The target is a type II toxin-antitoxin system PemK/MazF family toxin from an unclassified Rickettsia, possibly one domain of the protein.

Target sequence: MQKTRPAVVLSPYKYNLKSGLALFAPITSQIKNYPFEVIIDFQQIKGAVLCDQIRSMDFKVRKANKILTLNKILINEIIYKLKLLL

Starting nanobody (VHH), numbered sequentially along the chain: QVQLQESGGGLVQAGGSLRLSCAASGNIDSVYLAGWYRQAPGKERELVASILDPGNTDYADSVKGRFTISRDNAKNTVYLQMNSLKPEDTAVYYCAANLIPDSGLYILWGGNFDYWGQGTQVTVSS

Predicted starting complex, target first:
């Protein structure tokens, strides 16, 4: 039984196409103002991107439904916070 | 963005055959998953068949052995061959598809399709 979860896909189309994987950061509605959160507030989704919880998924086995394209500034902020831990 | 257009529906006698086509057009990324749904009057929409690639198909029990889903990646088109049609196959048939993910905001594990056609009527008379 699958449970839906909002997320930001961070990996680009070319990687996803070639690998069959997508790298994503999950979104939580429980905002804690933790340093590795990026707050998002869109009409469809509100919460915090957990930049330190990057995961991969096999999108051919699991369905991922697009909500919207994020601007590059927001994507880069998420990546920047992740990079602080690497 | 992708647009899906079904064709090939119509009226057919029980025992007959139809082939539905679903052409994808517009701003095309690769379709990785496609499917056919149907909805009969007063019933919920149900998955009929889905395809990732020619050897990776799935069918509703009610259509196994009678329906075949296939795809032509060069034409970005998905087909549903429907044989041995029965009156209970009467429904509006919808094409649906998902595209290779790109960066952005998604719902994971939703079980849904992002892109849908307008539907084509199939009516099977007894």
């Amino acid at each position: 039984m699958q449970k839906t979860r909002p997320a930001v896909v961070l990996s680009p189309y070319k990687y996803n196409l070639k690998s069959g994987l997508a790298l994503f950061a999950p979104i939580t509605s429980q905002i804690k103002n933790y340093p590795f959160e990026v707050i998002i507030d869109f009409q469809q989704i509100k919460g915090a991107v957990l930049c330190d919880q990057i995961r991969s998924m096999d999108f051919k086995v699991r369905k991922a439904n697009k909500i919207l394209t994020l601007n590059k500034i927001l994507i880069n902020e998420i990546i920047y916070k992740l990079k602080l831990l690497l | 963005q992708v647009q899906l257009q079904e064709s090939g529906g119509g009226l057919v006698q029980a025992g007959g055959s139809l082939r539905l086509s679903c052409a994808a057009s517009g701003n095309i990324d690769s379709v990785y998953l496609a499917g056919w749904y149907r909805q009969a009057p007063g019933k919920e929409r149900e998955l009929v068949a889905s395809i990732l690639d020619p050897g990776n198909t799935d069918y509703a029990d009610s259509v196994k052995g009678r329906f075949t889903i296939s795809r032509d990646n060069a034409k970005n088109t998905v087909y549903l061959q429907m044989n041995s049609l029965k009156p209970e196959d009467t429904a509006v048939y919808y094409c649906a598809a998902n595209l290779i993910p790109d960066s952005g905001l998604y719902i994971l594990w939703g079980g849904n399709f992002d892109y849908w056609g307008q539907g084509t009527q199939v009516t099977v008379s007894s």

All structures and outcomes here are computed rather than measured, and changes in binding reflect how favorably a predictive model judges each variant's interface.

Round 1 introduces L52N/G104L, and the variant ranks far worse than the starting design. Before the change, L52 in CDR2 rests against target K60, and G104 in CDR3 forms a backbone hydrogen bond with target V9. The variant cannot be placed reliably on the target. Lost nonpolar contact at 52 or crowding at 104 could be responsible, but the pair does not separate them.

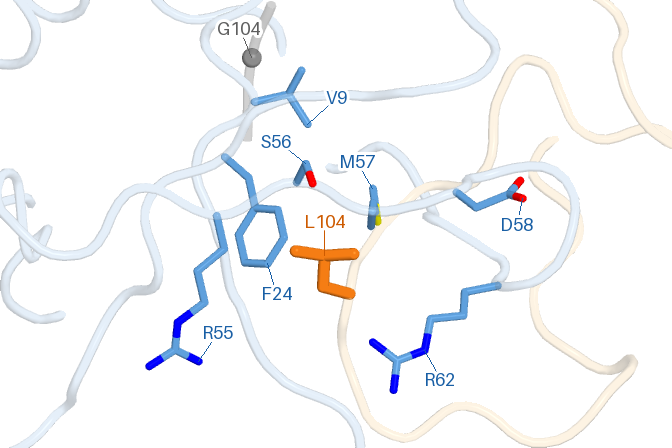
G104L laid onto the earlier pose near target V9, F24 and M57, with the old side chain gray, the new one orange and target residues blue. Dashes in these pictures mark polar contacts in a single prediction; the discussion ignores those that don't recur across predictions.

In round 2, I100L ranks far worse, so the start remains the working design. I100 in CDR3 fits against target Y13, N16, L17 and F59, whereas the leucine variant has no dependable binding pose. The two residues share size and hydrophobicity, which suggests that this patch needs the branching pattern of isoleucine.

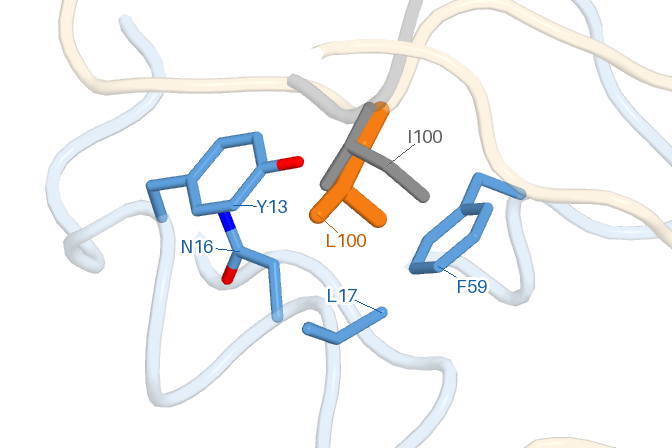
I100L with target Y13, N16, L17 and F59.

Round 3 tests Y32W, which ranks worse. Y32 in CDR1 lies against target F59 and K60. Tryptophan keeps K60 but trades F59 for L17. Binder N98 gains hydrogen bonds to the target backbone, while binder L33 leaves target K63 and binder D114 leaves target N65. The larger ring appears to unsettle its neighbors.

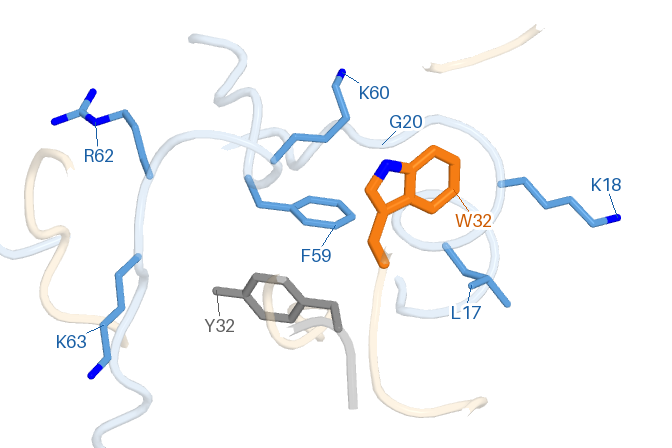
Y32W with target L17, F59, K60 and K63.

The variant in round 4, P101G, ranks far worse. P101 in CDR3 touches target F59 and hydrogen-bonds through its backbone to target N16. With glycine, the pose becomes uncertain. Proline probably supplies both a nonpolar surface and a constraint on the loop, and glycine offers neither.

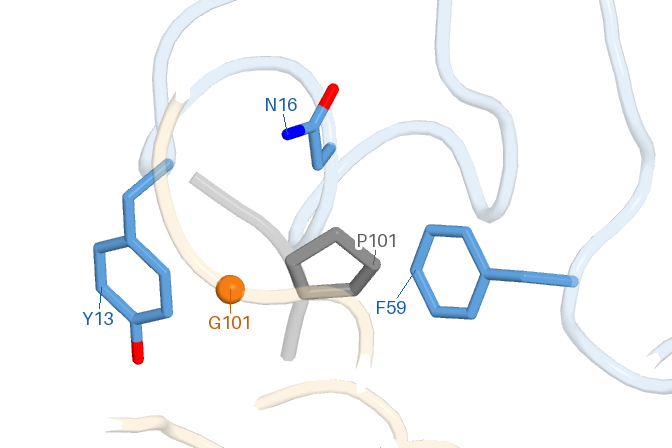
P101G with target Y13, N16 and F59.

Y106K, in round 5, ranks far worse. Y106 in CDR3 pairs its backbone with target A7 and sets its ring against target V9, A64, N65 and K66. No convincing complex is predicted for lysine, whose positive charge may be poorly tolerated beside V9 and K66.

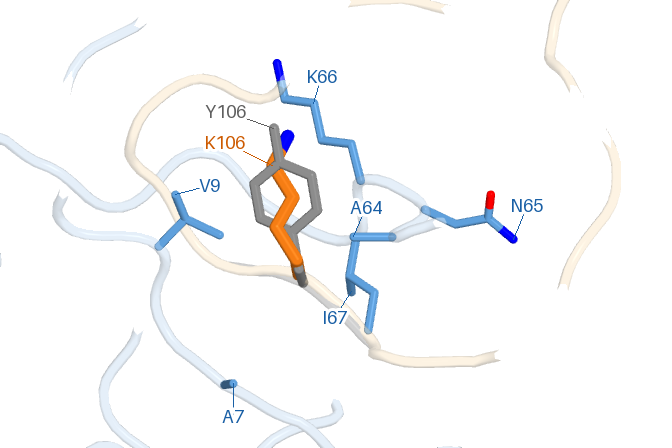
Y106K with target A7, V9, A64, N65 and K66.

Round 6 makes the CDR3 mutation W109Q, and the design ranks worse. Tryptophan contacts target Q2, K3, R5 and R62. Glutamine keeps the backbone hydrogen bond to target K63 but otherwise meets only T4. Binder D114 also exchanges its contacts with target N65 for a salt bridge to K63. The broad indole likely covers these long target side chains more effectively than a small amide can.

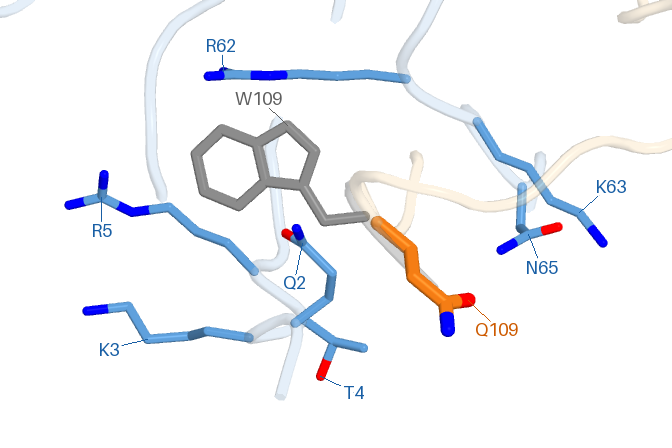
W109Q with target Q2, K3, T4, R5, R62 and K63.

With Y106E in round 7, the design ranks far worse. The tyrosine's contacts along target A7, V9 and A64 to K66 again give way to an unreliable pose. Since both charge signs fare badly, the likelier problem is placing any charge at a partly buried position.

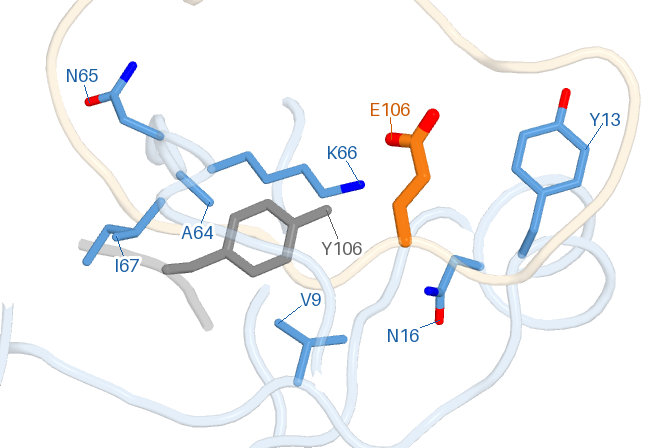
Y106E laid onto the earlier pose near target V9, A64, N65 and K66.

Round 8 brings I107L, also in CDR3, which ranks worse. Both residues touch target T4, P6 and I67 and pair with the backbone of N65, so the local contacts do not explain the result. Farther away, binder L33 loses target K63 and binder D114 loses target N65, hinting at a subtle change in how the loop sits.

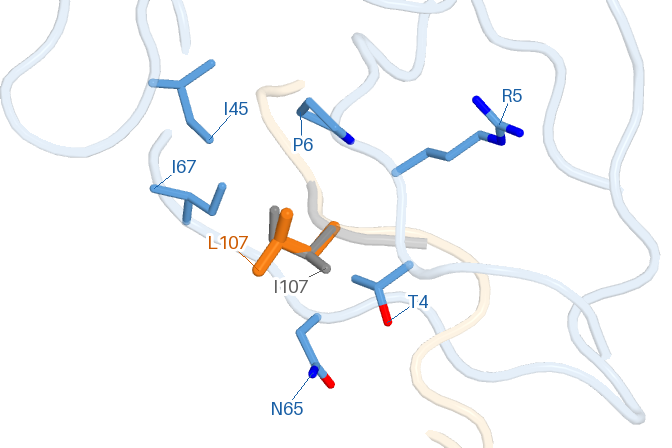
I107L with target T4, P6, N65 and I67.

In round 9, N98L ranks worse. N98 in CDR3 only grazes target K63 and N65, while leucine reaches target F59. However, binder W109 loses target R5 and R62, and binder L33 loses K63. The new hydrophobic contact, even with an added salt bridge from binder D114 to K63, seems not to offset these losses.

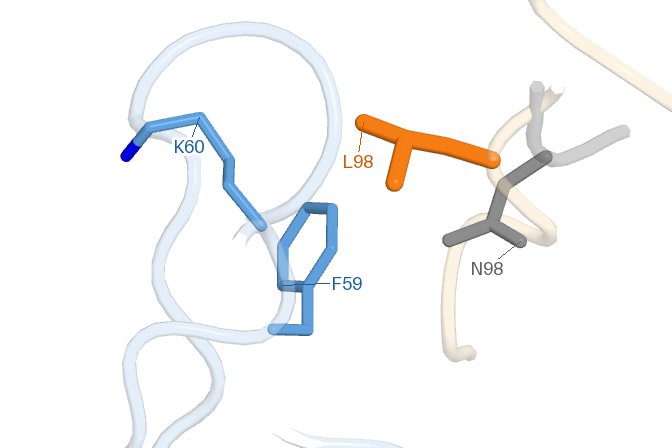
N98L near target F59 and K60, with the old binder laid onto the new pose.

S30L, the mutation in round 10, ranks better and becomes the working design. S30 in CDR1 makes only marginal contact with target Y13. Leucine reaches target L17 and hydrogen-bonds through its backbone to Y13, plausibly extending the nonpolar cover that binder I100 gives this helix. Elsewhere, binder D53 gains a salt bridge to target K60, and binder G111 a backbone hydrogen bond to target N65.

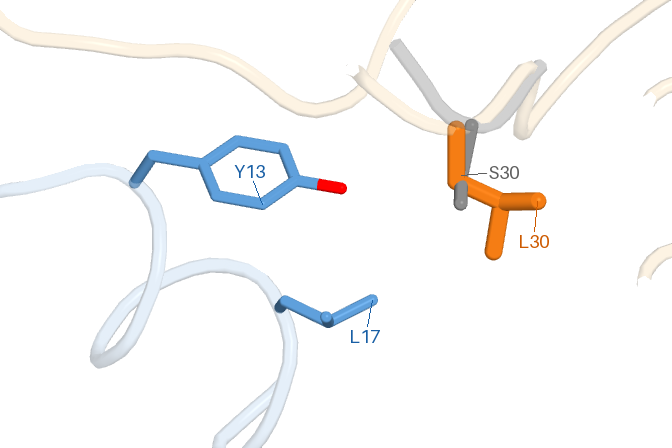
S30L with target Y13 and L17.

Round 11 combines Y106M/D114E in CDR3, and the pair ranks better and is carried forward. Methionine leaves the tyrosine's site for a hydrophobic pocket formed by target I27, F42, I45, I67 and L68, pairing with the backbone of I67 and L68. Binder L105 previously held much of this site, so the loop appears to slide by one residue. E114 keeps the hydrogen bond to the backbone of target K66 and lies against N65 and K66, but no longer hydrogen-bonds to N65. A flexible, uncharged methionine suits such a pocket, although neither mutation is tested alone and the gain belongs to the pair.

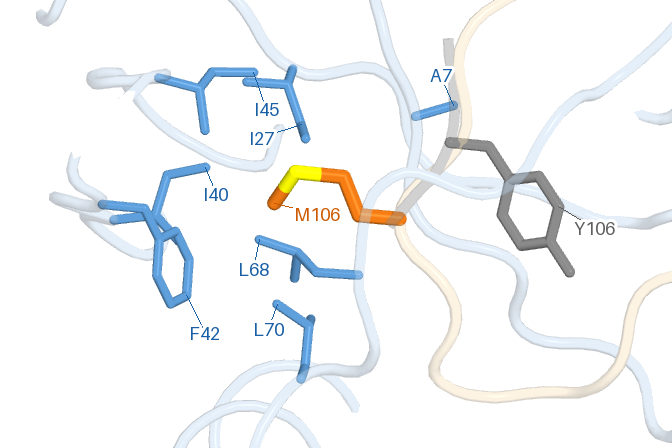
Y106M with target I27, I40, F42, I45, L68 and L70.

Y32E ranks far worse in round 12. In the working design, Y32 contacts target F59, K60 and K63 and hydrogen-bonds to the backbone of A64. Glutamate turns to target Y13 instead, and binder D29 and L30 lose their contacts with that residue. The nearby lysines yield no salt bridge. Together with Y32W, this suggests a preference for tyrosine's particular size and hydroxyl group.

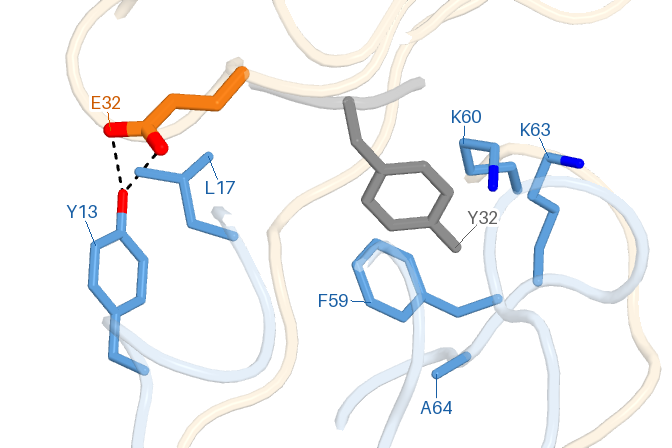
Y32E with target Y13, F59, K60, K63 and A64.

Round 13 pairs D29G/E114P, and the result ranks worse. D29 in CDR1 rests on target Y13, which glycine scarcely reaches. P114 keeps only faint contact with target N65 and K66 and loses the hydrogen bond that E114 made to the K66 backbone. Binder Y32 also loses target K63 and A64. Both mutated sites give up contact, so either could account for the decline.

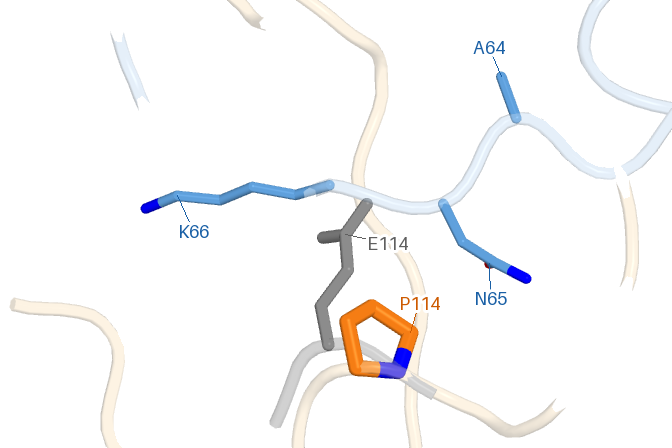
E114P with target A64, N65 and K66.

In round 14, G111F ranks far worse. G111 in CDR3 hydrogen-bonds through its backbone to target N65, whereas phenylalanine leans on target R62. The effects reach CDR1, where D29 and L30 lose target Y13 and Y32 loses target K60. A bulky residue may be incompatible with the path the loop takes here.

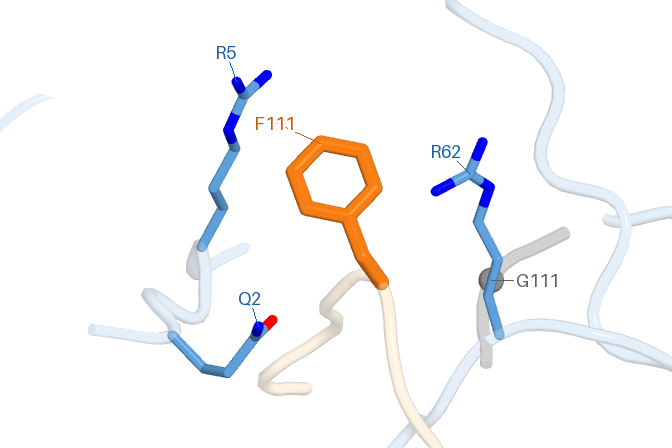
G111F near target Q2, R5 and R62, with the old binder laid onto the new pose.

Round 15 tries D29M, which ranks better and joins the working design. Both side chains lie against target Y13, and the only contact change is the loss of the hydrogen bond from binder G111 to target N65. The contacts therefore leave the gain unexplained, though methionine is plausibly a better partner for an aromatic ring than a carboxylate is.

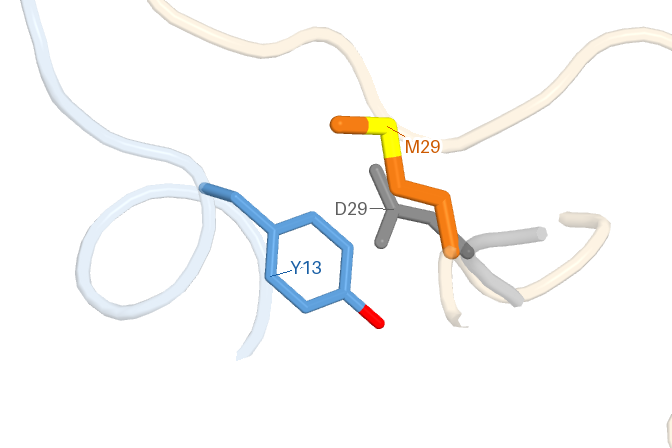
D29M with target Y13.

I107T, in round 16, ranks far worse and is not kept. In the shifted loop, I107 pairs with the backbone of target A7 and contacts A7, V9 and N65. Threonine keeps the backbone bond and the N65 contact but loses the nonpolar contacts with A7 and V9. The salt bridge from binder D53 to target K60 also disappears. Threonine shares isoleucine's branching, so it is probably too small or too polar for this site.

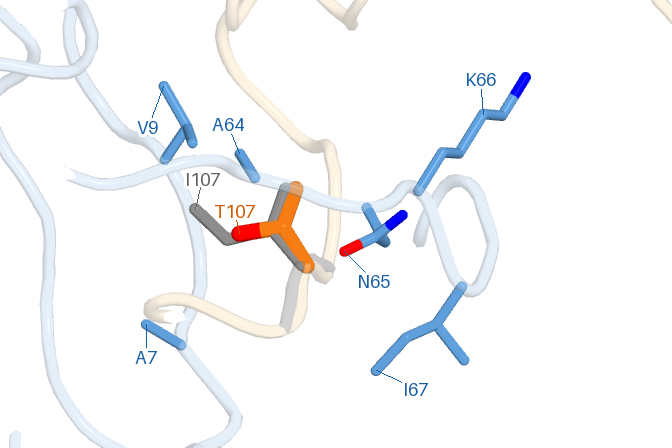
I107T with target A7, V9 and N65.

The best design overall is that of round 15, carrying D29M/S30L/Y106M/D114E. It ranks far better than the start, and its interface is predicted with confidence.

Final sequence: QVQLQESGGGLVQAGGSLRLSCAASGNIMLVYLAGWYRQAPGKERELVASILDPGNTDYADSVKGRFTISRDNAKNTVYLQMNSLKPEDTAVYYCAANLIPDSGLMILWGGNFEYWGQGTQVTVSS

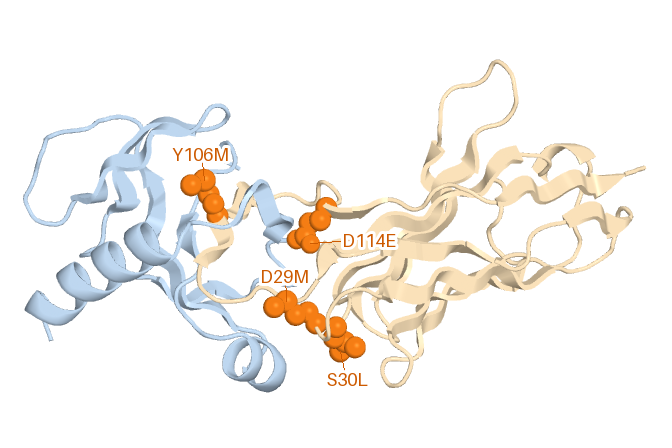
The final complex, with the target pale blue, the binder pale orange and side chains that differ from the start as orange spheres.

The predictions favor a binder whose CDR3 pairs backbone to backbone with target A7 to S11 and R62 to L70, anchored by nonpolar side chains. Binder M106 fills the pocket around target I27, F42 and I45, I107 covers target A7 and V9, and W109 spreads across target F24, M57, F59 and R62. Around target Y13, L17 and F59, the preference is for isoleucine at binder position 100, proline at 101 and hydrophobic residues at 29 and 30. Polar support comes from binder Y32 and N98 at the backbone of target A64, binder D53 at target K60, and binder E114 at target K66.

The predictions disfavor charge at binder positions 32 and 106, smaller polar residues at 107 and 109, glycine at 101, and bulk at 111 and possibly 104. Added hydrophobicity does not help everywhere, as N98L shows, and even conservative swaps at 32, 100 and 107 are expected to weaken binding.